The target is a bacterial nucleotidyltransferase, or possibly one domain of it.

Target sequence: MTIHTVPQIGNVLRNAVTFNFKNPSEVIMNADSLLTQVEQLFNLLESRNVDYVLVGGIAMLTYVEGRNTQDIDLIMALPSLSKLPEIKIDSQDMYFARGKFGELQIDILLTKNPLFAKVEKDYTTTKQFMDRRIRCATVEGLILLKLFALPSLYRQGSFERVGMYENDIATLIHAFNPDMKSLVKELNSYLNETDMAEAKRIVADIETRIQRFRKANK

Starting minibinder sequence: QNLSYMFILVFLASEVEVLIKKGDFKKARKGLKKYEKMLNIYKKAAKGREKKTIEKFEKILNEFKKILYQ

Structure prediction before any mutation:
């Protein structure tokens, strides 16, 4: 006789998330503590009807085999952030906030930036996460955000992060073949002339790299 | 420290669960292969730590295999 039960992933992971935190006196980071805090974060976002979009390294992992990351990156409006006093803000400027939710590092992209607002409006999808649906940037949204950031990262001399972002973009283009002409055109509304020229050069270099990679692997 | 591995395992398992409920077992098997590959990577990165969490992900793998590979 075959048992035909669909695993209740939410229940199994919820047990992993909850069993160490009825009396949470321990501050030391561990896997069960992180899963509990992640589940608590998304529960607050859902229960308070907070508009958000998951972006950054975690969102990348839903599309491609990824690299390790320790931060949760979210797009949201400042009024939405005000609904979450549990996020203890360490620093904030016009376009960014950084804080902690328990032990989780939270980086927030504020929608006062017009590109971040555009991604929130037009470059989102939903993904199943345990027993809920969460909002996540599309491949195109992730590419736009990374291309937007790259000219500034070059000026800062942030070469490791530049390399990481360029590799992320190359991986997404290779795997999904998005309409890059449309994305470059979209980006022009959000960068000054100098940065836009740099972004175009970066895209051309990445596409050349992909073509060489494909030839080598034929 | 292994936050990304745990996130992707949750996303992959959640997608497999949805596909099983829809009856799309071909896509569910593909998703489960990705899940198993990532679980093996996580186990190596954990270097013997996080045993309880890994056991729960292994339990999920085994339950999906029962459904998809009878």

All structures and binding effects described here are computed and await testing by experiment.

The first variant has glycine in place of Ser4, a residue in binder helix 1 that hydrogen-bonds to target Asn68 and rests against both Asn68 and Thr69. Predicted binding is greatly improved. Gly4 hydrogen-bonds through its backbone to target Asn68 and to the backbone of Thr69, and the backbone of binder Tyr5 gains a bond to Asn68. Removing the side chain probably lets the main chain approach this target loop closely enough to pair with it. The variant becomes the parent sequence, on which further mutations are made.

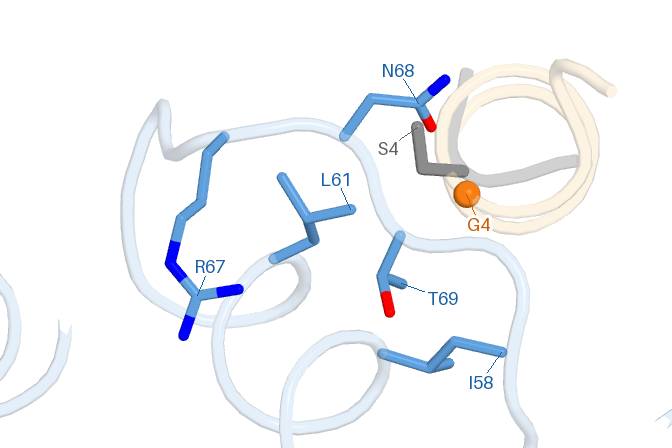
Glycine in place of binder Ser4, near target Arg67, Asn68 and Thr69, with the old residue in gray, the new one in orange and target residues in blue. Each close-up shows one of several predicted models, with close polar atoms joined by dashes; the discussion ignores those that don't recur across predictions.

Threonine in place of Asn2 alters a binder loop residue that hydrogen-bonds to target Asn68. This variant is predicted to bind worse, and the parent sequence is kept. Thr2 only grazes target Asn68 and Gln70. The lost bond could contribute, as could a poor fit of the branched threonine side chain in this loop.

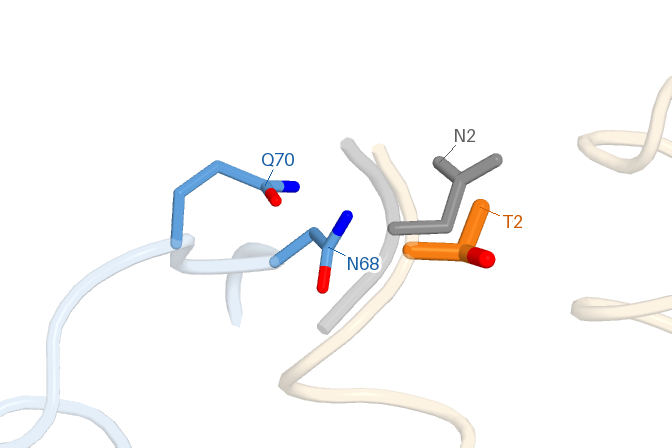
Threonine in place of binder Asn2, with target Asn68 and Gln70.

Methionine is tested in place of Ser14, which lies in helix 1 against target Gln128 and Phe129 and hydrogen-bonds to the backbone of Met130. Predicted binding is sharply reduced, so Ser14 stays. The complex cannot be modelled reliably, which leaves the new contacts unknown. A plausible explanation is that methionine is too long for the site and cannot replace the serine hydroxyl as a partner for the target backbone.

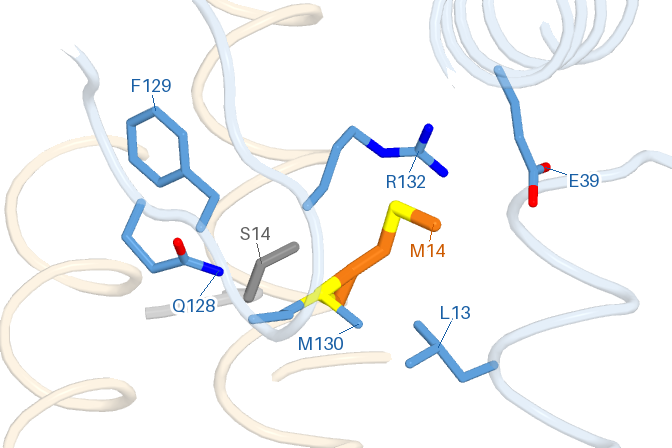
Methionine in place of binder Ser14, with target Gln128, Phe129 and Met130.

The next variant carries valine in place of Ile8, a helix 1 residue in contact with target Leu61 and Thr62. It is expected to be a stronger binder and becomes the parent sequence. Val8 keeps the Leu61 contact, while neighboring binder Phe7 now reaches target Ile134. The shorter side chain may allow the helix to settle more comfortably against this hydrophobic surface.

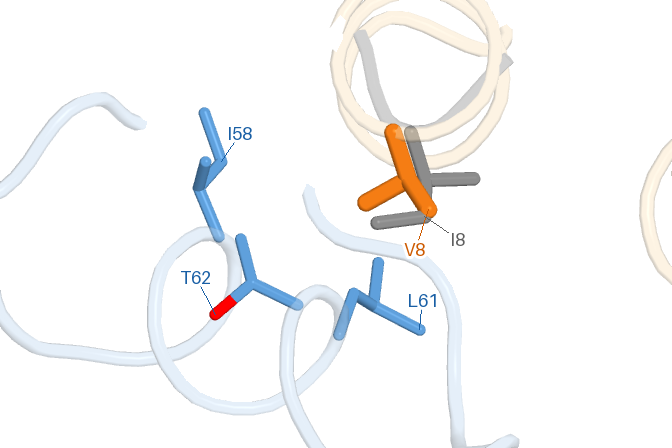
Valine in place of binder Ile8, with target Ile58, Leu61 and Thr62.

Histidine in place of Gln1 is combined with serine in place of Phe64. At the binder's N-terminus, Gln1 touches target Leu34 and makes a backbone hydrogen bond to Gln70, while Phe64 in helix 3 lies against target Ile9. Predicted binding is essentially unchanged, and neither mutation is retained. His1 preserves the glutamine's interactions and also leans on Gln70, whereas Ser64 has little contact with Ile9. Both mutations may be neutral, or their effects may cancel.

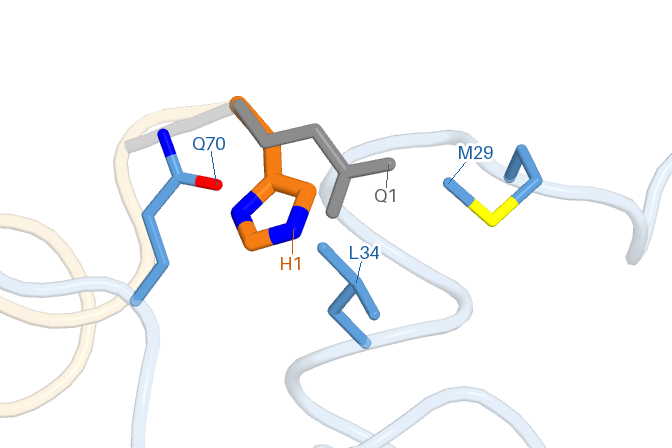
Histidine in place of binder Gln1, with target Met29, Leu34 and Gln70.

Serine in place of Asn2 again changes the binder loop residue that hydrogen-bonds to target Asn68. The variant is predicted to bind about as well as the parent sequence, which stays in use. Like threonine, serine makes only marginal contact with target Asn68 and Gln70. The hydrogen bond therefore appears dispensable, and the penalty for threonine more likely reflects its branched shape.

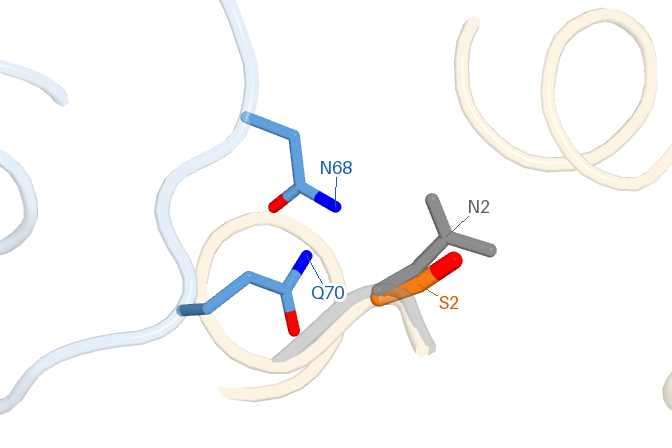
Serine in place of binder Asn2, with target Asn68 and Gln70.

Glycine in place of Ala13 removes a helix 1 methyl group that only brushes target Leu13. A weaker binder is expected, and alanine is kept. Gly13 is similarly peripheral, but contacts shift along the helix: binder Phe7 exchanges target Ile134 for Ile72, binder Phe11 gains Leu54 and Phe129, and binder Val10 loses Leu35. These shifts do not clearly explain the result. The flexibility of glycine may destabilize the middle of the helix.

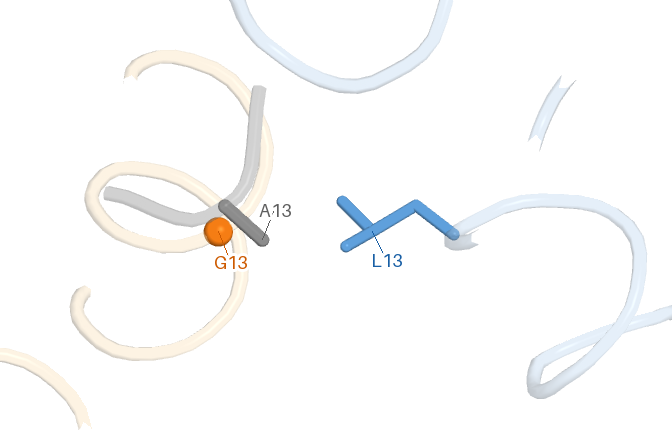
Glycine in place of binder Ala13, with target Leu13.

In helix 3, glutamate is introduced in place of Lys52, which scarcely reaches target Glu26 and Ile28. Predicted binding is reduced, and the mutation is dropped. Glu52 sits close to target Asp32, so repulsion between the negative charges is the likely cause, although some helix 1 contacts also rearrange.

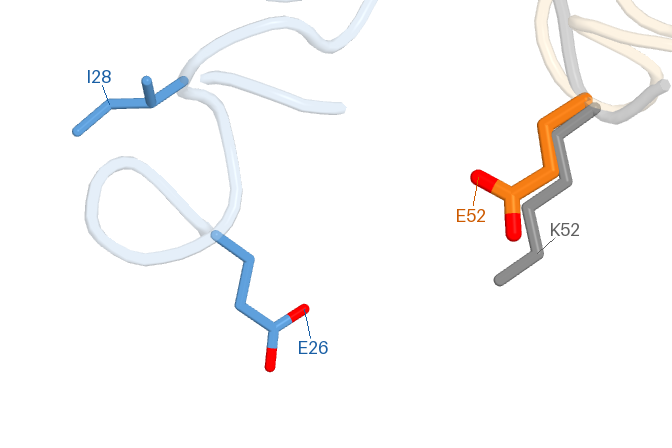
Glutamate in place of binder Lys52, with target Glu26 and Ile28.

Another variant pairs phenylalanine in place of Tyr5 with glutamate in place of Lys56. Tyr5 in helix 1 contacts target Leu61 and Asn68 and bonds to the latter through its backbone. Lys56 in helix 3 touches target Ala16 and forms a salt bridge with Asp32. The variant is predicted to bind worse and is set aside. Phe5 keeps the Asn68 interactions but loses Leu61, and Glu56 lies against target Ala16 and Phe19 without the salt bridge. Either the missing hydroxyl or the charge reversal near Asp32 could be responsible.

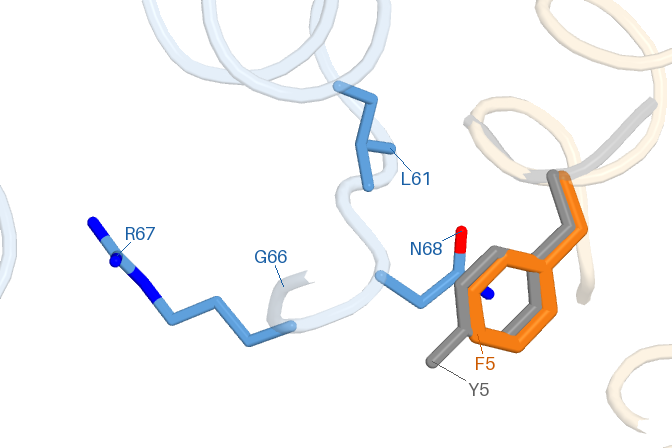
Phenylalanine in place of binder Tyr5, with target Leu61, Gly66 and Asn68.

Methionine in place of Lys56 removes the charge from the same binder residue, the partner of target Ala16 and Asp32. There is little change in predicted binding, and the parent sequence keeps lysine. Met56 still touches Ala16 but cannot form the salt bridge, which thus seems to add little. This suggests that the preceding variant suffers from the added negative charge, the Tyr5 mutation, or both.

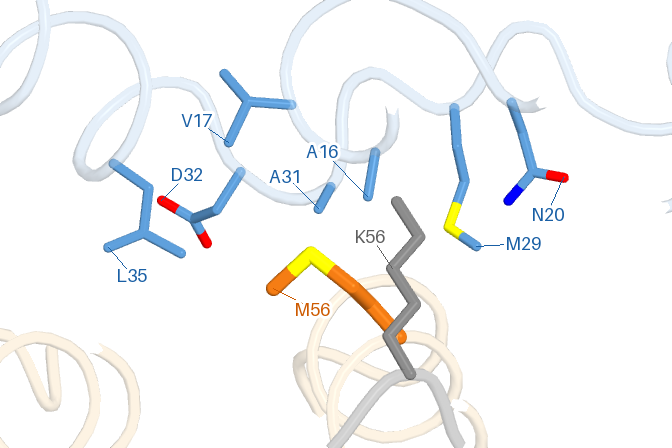
Methionine in place of binder Lys56, with target Ala16 and Asp32.

Phenylalanine in place of Val8 puts an aromatic ring at the helix 1 position that contacts target Leu61. This variant is expected to be a weaker binder, so Val8 remains. Phe8 reaches target Glu65 as well as Leu61, but the binder shifts on the target. Some contacts form elsewhere, while binder Asn2, Leu3 and Met6 lose their respective interactions with target Asn68, Leu104 and Ala31. With valine ahead of both isoleucine and phenylalanine, the site appears to have limited room.

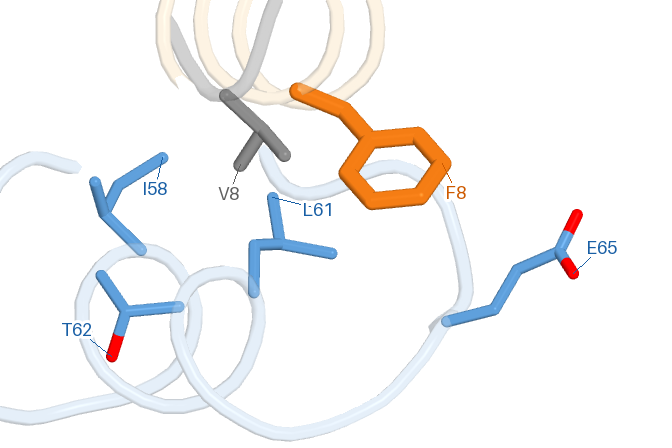
Phenylalanine in place of binder Val8, with target Leu61, Thr62 and Glu65.

Tryptophan is tested in place of Phe7, which projects from helix 1 into a hydrophobic pocket formed by target Val38, Phe42, Leu54, Ile58, Phe129 and Ile134. Predicted binding is greatly reduced, and the parent sequence stands. Trp7 touches the same residues, but binder Leu3 loses target Leu104 and binder Lys21 loses target Val6. The pocket contacts alone do not account for so large an effect. The bigger ring may keep the helix from seating fully.

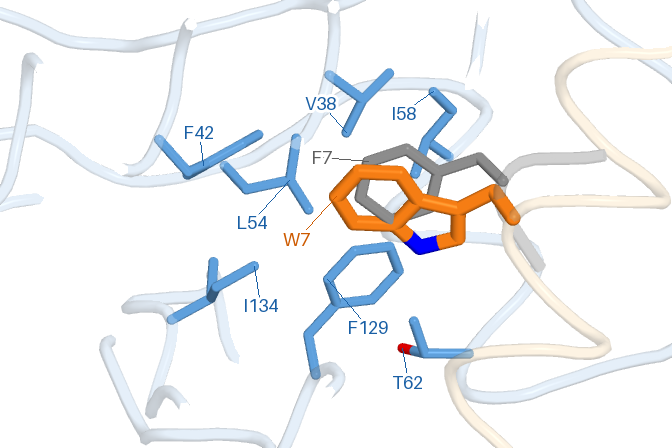
Tryptophan in place of binder Phe7, with target Val38, Phe42, Ile58 and Phe129.

Serine in place of Gln1 is combined with valine in place of Phe7. Gln1 contacts target Leu34 and bonds through its backbone to Gln70, and Phe7 occupies the pocket just described. The variant is predicted to bind better, and both mutations enter the parent sequence. Ser1 makes a backbone hydrogen bond to target Asn68, and Val7 touches only Val38 and Ile58 in the pocket. Elsewhere, binder Tyr5 gains a hydrogen bond to the Asn68 backbone, binder Val8 meets target Thr62, and binder Phe11 reaches target Phe42. A smaller residue at position 7 may let its neighbors fit more closely, consistent with the tryptophan result, but neither mutation is tested alone.

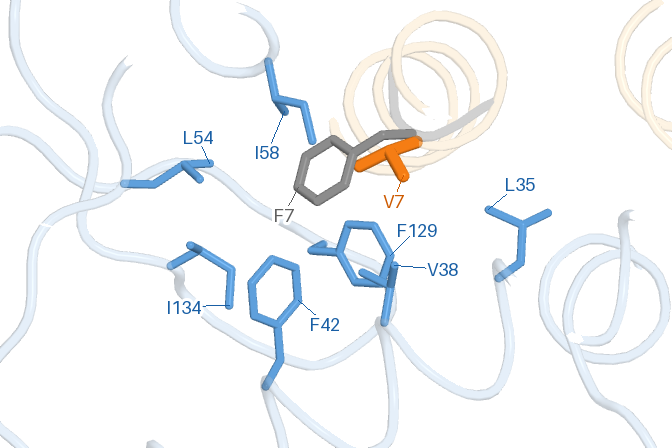
Valine in place of binder Phe7, with target Val38, Phe42 and Ile58.

In helix 2, tyrosine is introduced in place of Lys37, which lies against target Glu65 and forms a salt bridge with it. Predicted binding stays about level, and the mutation is not carried forward. Tyr37 maintains contact with Glu65 without pairing charges. The salt bridge may be worth little here, or contact with the ring may compensate for its loss.

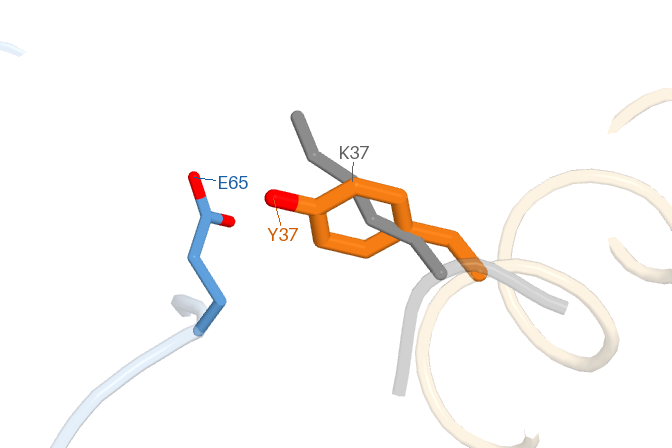
Tyrosine in place of binder Lys37, with target Glu65.

Asparagine in place of Ser1 changes the binder's N-terminal residue, whose backbone bonds to target Asn68. The variant is expected to bind much like the parent sequence, so serine is retained. Asn1 keeps that bond, adds a backbone bond to target Gln70, and touches Leu34 and Gln70. The extra contacts bring no evident benefit, perhaps because the chain end is mobile.

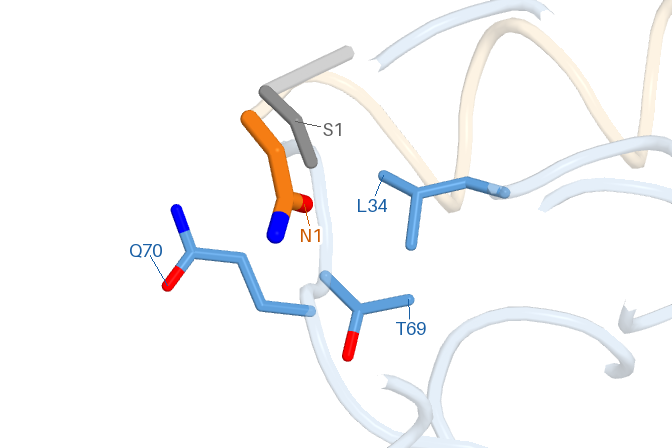
Asparagine in place of binder Ser1, with target Leu34, Thr69 and Gln70.

The best design overall has serine in place of Gln1, glycine in place of Ser4, and valine in place of both Phe7 and Ile8. Its interface is modelled with confidence, and it is predicted to bind far better than the starting sequence.

Final sequence: SNLGYMVVLVFLASEVEVLIKKGDFKKARKGLKKYEKMLNIYKKAAKGREKKTIEKFEKILNEFKKILYQ

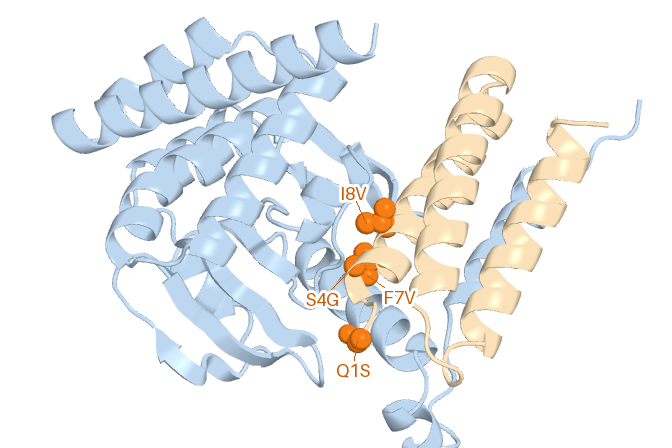
The final complex, with the target in pale blue, the binder in pale orange and side chains that differ from the start as orange spheres.

For this target, the predictions favor an interface carried mainly by binder helix 1. Glycine suits position 4, where the backbone pairs with the target loop at Asn68 and Thr69. Compact hydrophobic side chains suit positions 7 and 8, facing target Val38, Ile58 and Leu61, although the support for Val7 comes from a double mutation. Position 14 favors serine, which is small and can bond to the backbone of target Met130. Binder Leu3, Met6, Val10 and Phe11 provide further hydrophobic contact but are not varied, and Tyr5 contributes both packing and hydrogen bonds.

Position 1 appears tolerant, and the salt bridges from binder positions 37 and 56 can give way to tyrosine and methionine, respectively, at little predicted cost. The predictions disfavor added bulk at positions 7, 8 and 14, threonine at position 2, and glycine in mid-helix at position 13. They also disfavor negative charge near target Asp32, at binder position 52 and possibly 56.